# Minibinder substitutions against a WYL domain-containing protein

The target is a WYL domain-containing protein from Bacillales.

Target sequence: MTAKSVKVEKIVLLFSKSELGKLYDFFTDDEISVLEDGSLKVIFHYDSAKNILPFLLMFGRHIKILSPLWLKNEYQNEIKFICEC

Starting minibinder: SNAEYRRRIGAYLERYKRLYRIAKEYEASGKATKADYEELLGKLERLFADVEALLRQYEREGGDSARINALFEFLMTRIPVLYARVDEARRAA

Folding the sequences together gives this model.
Amino acid sequence: MTAKSVKVEKIVLLFSKSELGKLYDFFTDDEISVLEDGSLKVIFHYDSAKNILPFLLMFGRHIKILSPLWLKNEYQNEIKFICEC
Amino acid sequence: SNAEYRRRIGAYLERYKRLYRIAKEYEASGKATKADYEELLGKLERLFADVEALLRQYEREGGDSARINALFEFLMTRIPVLYARVDEARRAA
Repeated sequence: MTAKSVKVEKIVLLFSKSELGKLYDFFTDDEISVLEDGSLKVIFHYDSAKNILPFLLMFGRHIKILSPLWLKNEYQNEIKFICEC
Repeated sequence: SNAEYRRRIGAYLERYKRLYRIAKEYEASGKATKADYEELLGKLERLFADVEALLRQYEREGGDSARINALFEFLMTRIPVLYARVDEARRAA
């Protein structure tokens, strides 16, 4: 399991407040912040060599990717592609 | 069944979260020893091996759910990130 190094990227997500129970399945308390409008901000680090898109797509329209921009664009492109099918 | 695999993955996610909290407690206290960190690293290695074995079993049984595979990928990706963080802390201890 030990790798020489793992390249991590900081991912920032925004979830609808209805998702709180599901978020505790996947994230710890310190990764989740409740914003003033009730929405849920999640900040975590992920291995940049791995594809997180399939995981994010499980949340459908209840998730927005705030950063990084390349991931936001990939998510939006995938949703657009699925809708055109 | 996919329901049984989702339940077992969920249990491993709970183990991951427990180990993550321990790592955070060590960082916050500043009192964890190299031996404490080495024990935590061992637990992370065992967790990864257990998750990998479950994935191999899923694959041998012909499992092809995109959702289940995404959950395996998520968990198996997060464990090495935590491992690297803990290992760095061990070297600094």

All structures here are computed, as is every judgment that binding rises, falls or holds steady; nothing was measured.

## Round 1: Glu73 to Ile

Replacing binder Glu73, in helix 3, with Ile leaves predicted binding unchanged. The glutamate only grazes target Tyr46, Lys50 and Asn51, while isoleucine rests against target Ile52 and Pro54. Binder Phe74 loses target Tyr46, which may offset this new hydrophobic contact. The starting design remains the parent.

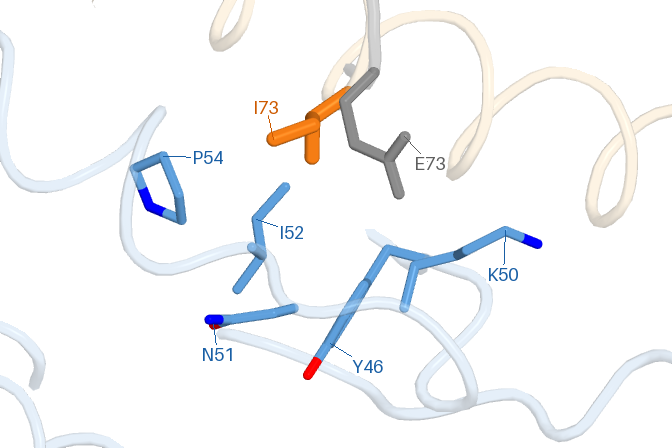
Glu73 to Ile, with the old side chain gray, the new one orange, and target Tyr46, Lys50, Asn51, Ile52 and Pro54 blue. Dashes in these pictures mark polar contacts in a single prediction; the text goes by what most predictions agree on, which may be fewer bonds.

## Round 2: Phe48 to Tyr and Arg67 to Met

With Tyr48 in helix 2 and Met67 in helix 3, predicted affinity is much higher. Tyr48 meets target Met1 as phenylalanine did, and Met67 touches target Met58 more lightly than arginine did. Elsewhere, binder Arg6 gains a salt bridge to target Asp25, and binder Leu71 reaches target Phe55. Removing a charge beside a hydrophobic patch may help, but neither substitution is isolated. Both are carried forward.

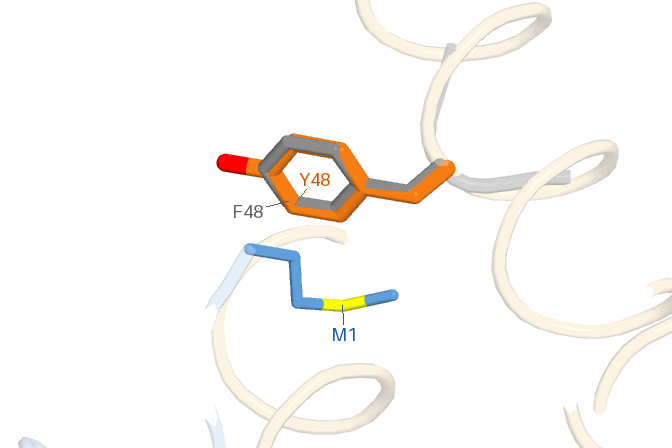
Phe48 to Tyr, beside target Met1.

## Round 3: Leu13 to Phe

Predicted binding is improved when Leu13, in helix 1, becomes Phe. Both side chains contact target Phe26, but a ring offers a broader surface to that aromatic partner. Binder Phe74 also trades target Phe26 for Phe44 and Ile52, suggesting a better fit across the hydrophobic patch. Phe13 joins the parent.

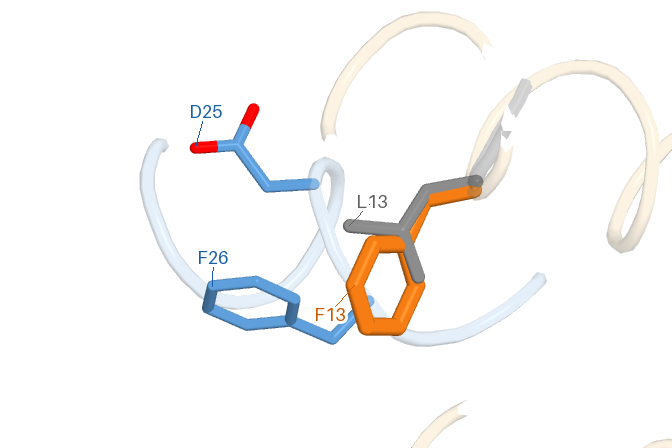
Leu13 to Phe, with target Asp25 and Phe26.

## Round 4: Arg85 to Phe

Phe in place of Arg85, in helix 3, makes no appreciable difference to predicted affinity. Neither residue has a stable contact with the target, so the ring apparently finds no partner. The parent keeps Arg85.

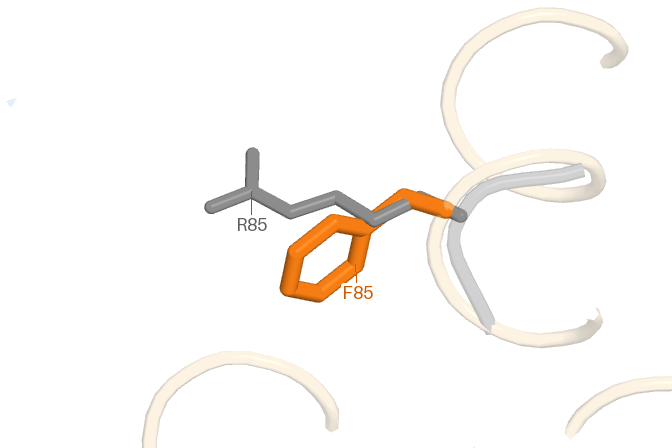
Arg85 to Phe, with no target residue near enough to draw.

## Round 5: Leu71 to Lys and Ala84 to Met

These two helix 3 substitutions leave predicted binding about level. Lys71 retains target Phe26 and Met58, probably through its hydrocarbon stem, but loses Phe55. Position 84 switches from target Ala3 to Val6. The effects could be small or could cancel, and neither substitution is kept.

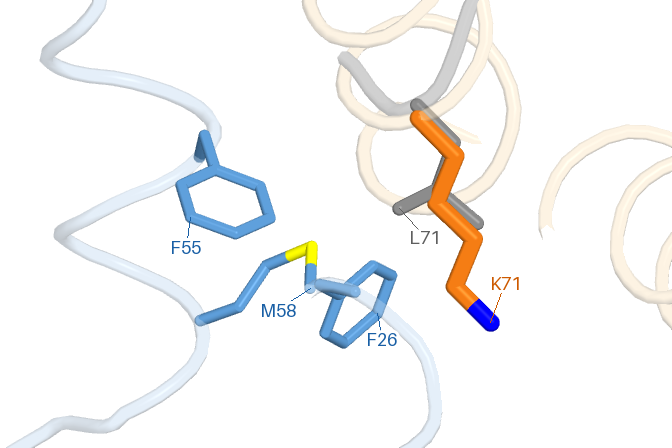
Leu71 to Lys, among target Phe26, Phe55 and Met58.

## Round 6: Tyr20 to His

Predicted affinity holds steady with His replacing Tyr20 in helix 1. Tyrosine lies against target Thr28, Asp30 and Glu31 and hydrogen-bonds to Asp30. Histidine gives up Glu31 but hydrogen-bonds to both Thr28 and Asp30, so this polar patch seems to accept either ring. Tyr20 stays.

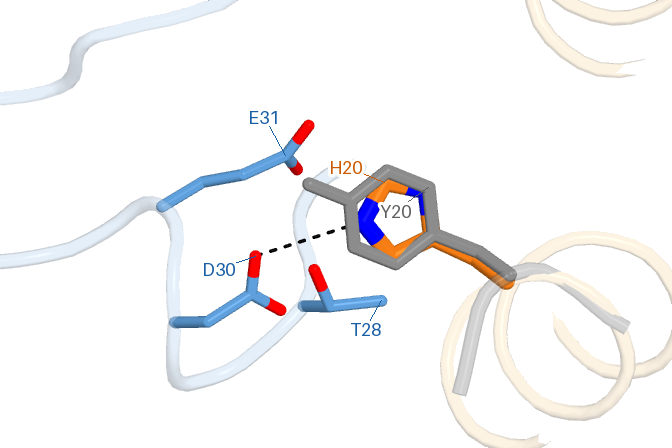
Tyr20 to His, with target Thr28, Asp30 and Glu31.

## Round 7: Thr77 to Trp and Pro80 to Val

Together, Trp77 and Val80 in helix 3 make predicted affinity much lower. Their partners are the same as before: target Tyr46 and Lys50 for position 77, and Met1 for position 80. The bulky indole may fit poorly, or branched valine may suit the helix badly, but the contacts do not settle the cause. The pair is dropped.

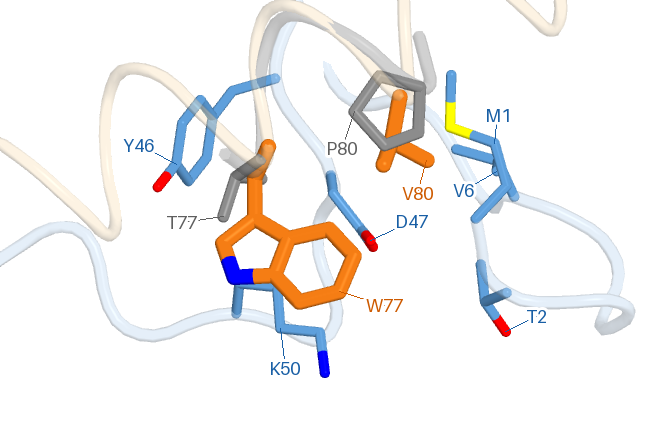
Thr77 to Trp and Pro80 to Val, with target Met1, Val6, Tyr46, Asp47 and Lys50.

## Round 8: Tyr20 to His and Ala70 to Ile

Combining His20 with Ile70, in helix 3, leaves predicted binding unchanged. His20 again hydrogen-bonds to target Thr28 and Asp30. Alanine touches only target Pro54, whereas isoleucine also reaches Phe55 and Met58. Binder Leu71 loses Met58, however, so the extra bulk may just redistribute the packing. The parent stands.

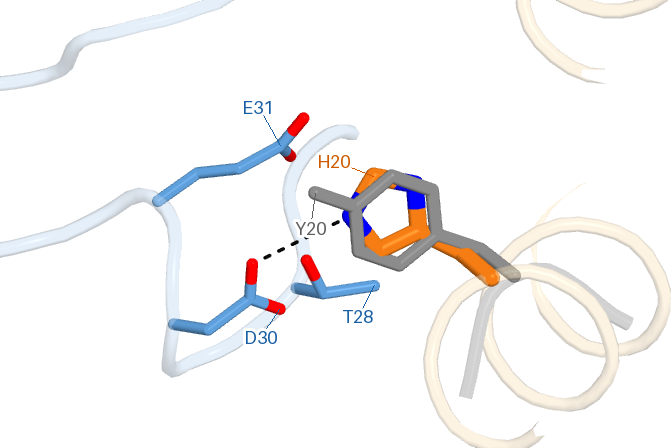
Tyr20 to His, near target Thr28, Asp30 and Glu31.

## Round 9: Arg6 to Phe and Phe13 to Pro

Predicted binding is sharply reduced with Phe6 and Pro13 in helix 1. Phe6 forfeits the salt bridge to target Asp25 and finds no replacement. Pro13 leaves target Phe26 for Asp25, and proline can also distort a helix. Either substitution could be responsible, and both are discarded.

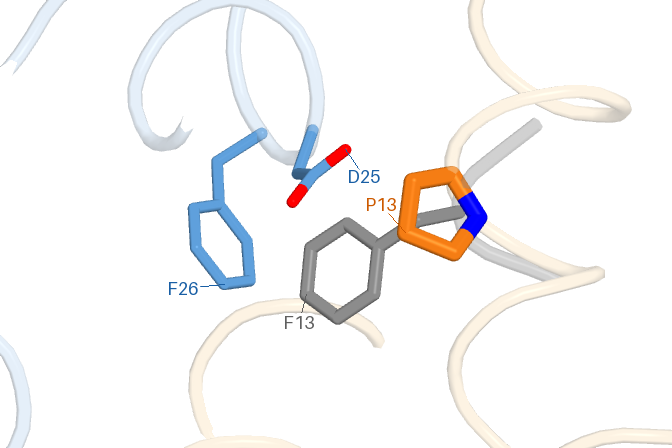
Phe13 to Pro, beside target Asp25 and Phe26.

## Round 10: Leu44 to Phe

Changing binder Leu44, in helix 2, to Phe has little effect on predicted affinity. Both side chains merely brush target Met1, so the position seems too peripheral to benefit from a ring. Leu44 is retained.

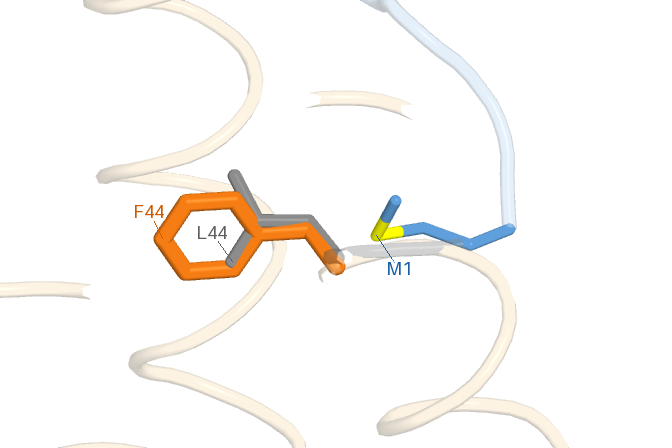
Leu44 to Phe, near target Met1.

## Round 11: Pro80 to Glu

Predicted affinity is higher with Glu replacing Pro80 in helix 3. Glutamate keeps the contact with target Met1 and adds a salt bridge to Lys50, though it sits near the like-charged Asp47. Binder Thr77 gains a hydrogen bond to target Tyr46, and binder Arg78 reaches target Phe27. Exchanging proline for a helix-friendly residue may let this stretch settle better. Glu80 enters the parent.

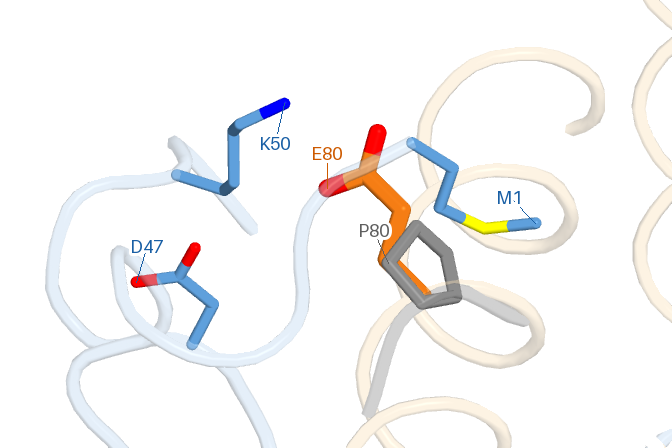
Pro80 to Glu, with target Met1, Asp47 and Lys50.

## Round 12: Glu45 to Phe and Arg78 to Lys

Phe45 in helix 2 and Lys78 in helix 3 together reduce predicted binding. Position 45 contacts target Met1 either way. Lysine preserves arginine's salt bridge to target Glu31 and its contacts with Phe44 and Tyr46, but loses Phe27. The flat guanidinium group may suit this aromatic site better, although the paired substitution prevents firm attribution. Neither is adopted.

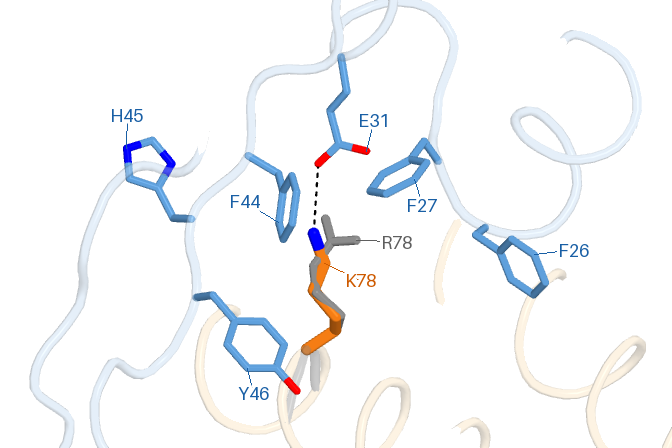
Arg78 to Lys, with target Phe27, Glu31, Phe44 and Tyr46.

## Round 13: Glu45 to Gln and Arg78 to Glu

With Gln45 and Glu78, predicted affinity is far lower. Gln45 has only a faint contact with target Met1. Glu78 loses the aromatic contacts and faces target Glu31 with a like charge instead of a salt bridge. That reversal is the likelier cause, though it is not tested alone. The parent is unchanged.

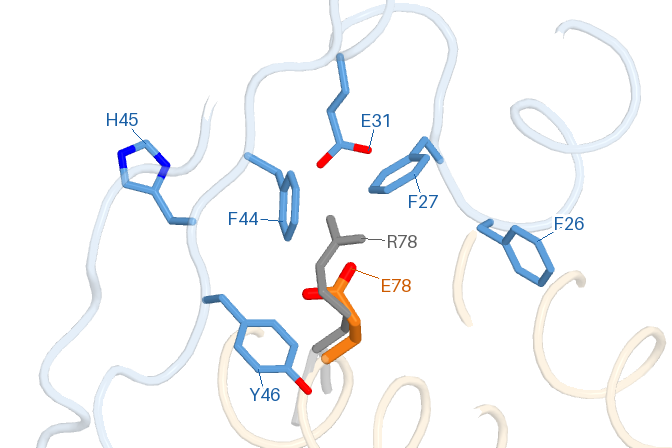
Arg78 to Glu, with target Phe27, Glu31, Phe44 and Tyr46.

## Round 14: Lys24 to Arg

Substituting Arg for Lys24 in helix 1 preserves predicted binding at about the same level. Each forms a salt bridge with target Asp30, so the two cations appear interchangeable here. Lys24 remains.

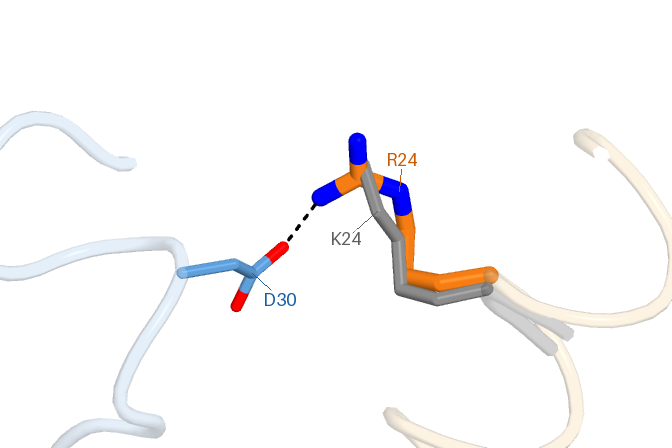
Lys24 to Arg, opposite target Asp30.

## Round 15: Arg78 to Phe

Phe at position 78, this time as a lone substitution, greatly reduces predicted binding. The ring still meets target Phe27, Phe44 and Tyr46, but cannot form a salt bridge with Glu31. Aromatic packing alone apparently does not compensate for the lost charge. Arg78 stays.

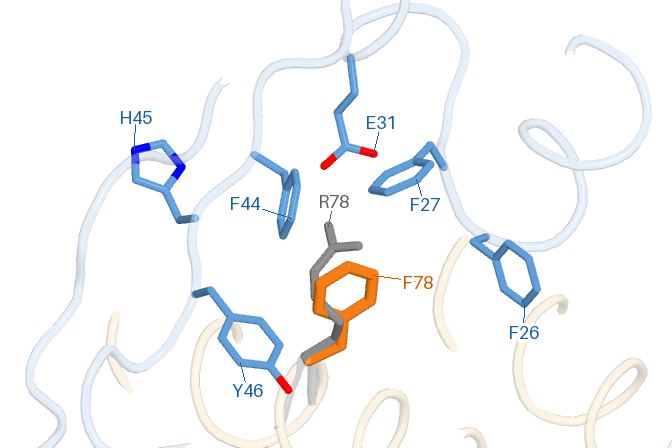
Arg78 to Phe, among target Phe27, Glu31, Phe44 and Tyr46.

## Round 16: Arg78 to Tyr

Predicted affinity is much lower with Tyr78. It contacts target Phe27 and Phe44 and hydrogen-bonds to Glu31, but loses Tyr46. A neutral hydroxyl seems a poor replacement for arginine's charge pair, and the substitution is set aside.

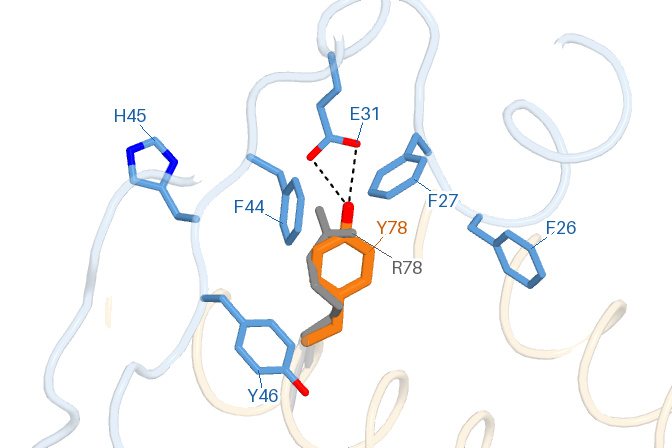
Arg78 to Tyr, among target Phe27, Glu31, Phe44 and Tyr46.

## Round 17: Arg21 to Gly

Trimming Arg21, in helix 1, to Gly leaves predicted binding essentially unchanged. The contact with target Thr28 disappears, which suggests it contributes little. The parent retains Arg21.

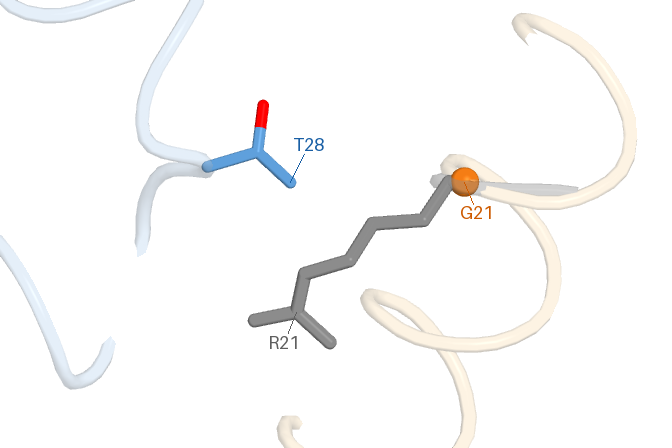
Arg21 to Gly, near target Thr28.

## Round 18: Glu80 to Lys

Reversing the charge at position 80 with Lys keeps predicted affinity about the same. Both the salt bridge to target Lys50 and the unfavorable approach to Asp47 vanish, and lysine only skims target Met1 and Val6. The earlier gain therefore probably owes more to replacing proline with a helix-friendly residue than to the salt bridge. Glu80 is kept.

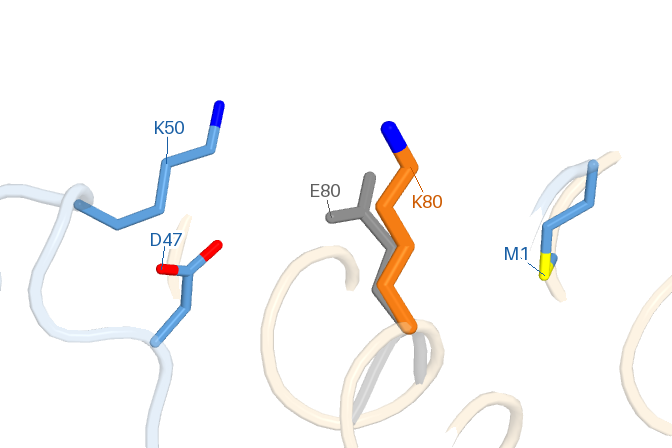
Glu80 to Lys, with target Met1, Asp47 and Lys50.

## Round 19: Tyr20 to Phe

Predicted binding is unchanged when Tyr20 becomes Phe. The ring still rests on target Thr28 and Glu31 but no longer engages Asp30, so that hydrogen bond appears dispensable. Tyr20 remains in the parent.

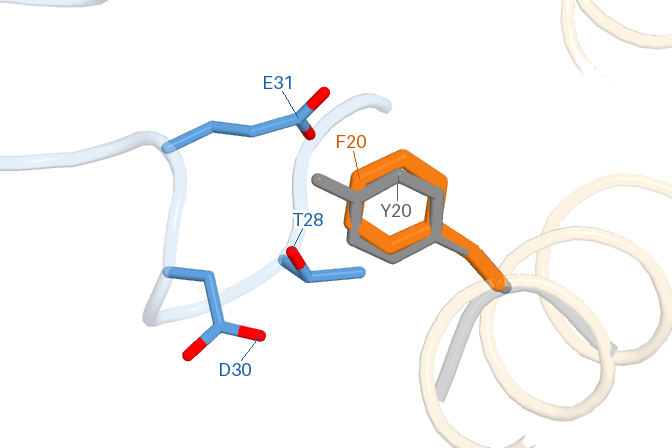
Tyr20 to Phe, with target Thr28, Asp30 and Glu31.

## The final design

The best design is the parent from round 11, carrying Leu13 to Phe, Phe48 to Tyr, Arg67 to Met and Pro80 to Glu. Its predicted affinity is much higher than the starting design's, and its interface is modelled with confidence.

Final sequence: SNAEYRRRIGAYFERYKRLYRIAKEYEASGKATKADYEELLGKLERLYADVEALLRQYEREGGDSAMINALFEFLMTRIEVLYARVDEARRAA

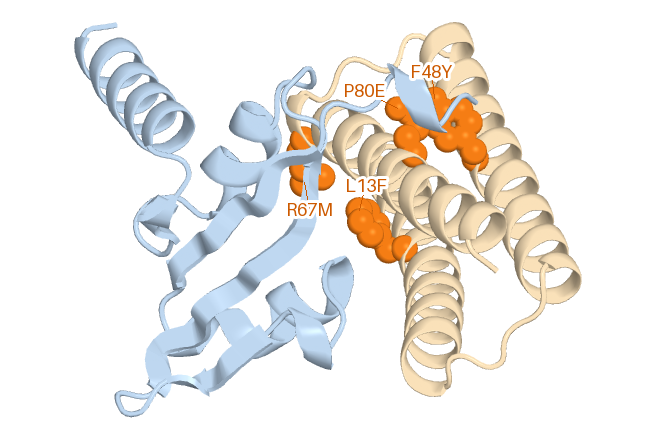
The final complex, with the target pale blue, the binder pale orange and the substituted side chains as orange spheres.

## What this target wants from a binder

The predictions favor hydrophobic side chains over target Phe26, Phe27, Phe44, Tyr46, Ile52, Phe55 and Met58. Binder Phe74 and Leu71 cover much of this surface, and Phe outperforms Leu at position 13, against target Phe26. Tyr48 and Met67 are favored as a pair.

The clearest preference is for arginine at binder position 78, where it combines aromatic contacts with a salt bridge to target Glu31. Position 80 does better with helix-friendly Glu or Lys than with proline. Binder Arg6 and Lys24 complement target Asp25 and Asp30, and arginine serves equally at 24. Position 20 accepts Tyr, His or Phe.

The predictions argue against neutral rings at 78, and against the designs carrying Glu or, less severely, Lys there. They also disfavor Phe6 with Pro13 and Trp77 with Val80. Added hydrophobic bulk at binder positions 44, 70, 73 and 85 brings no predicted gain.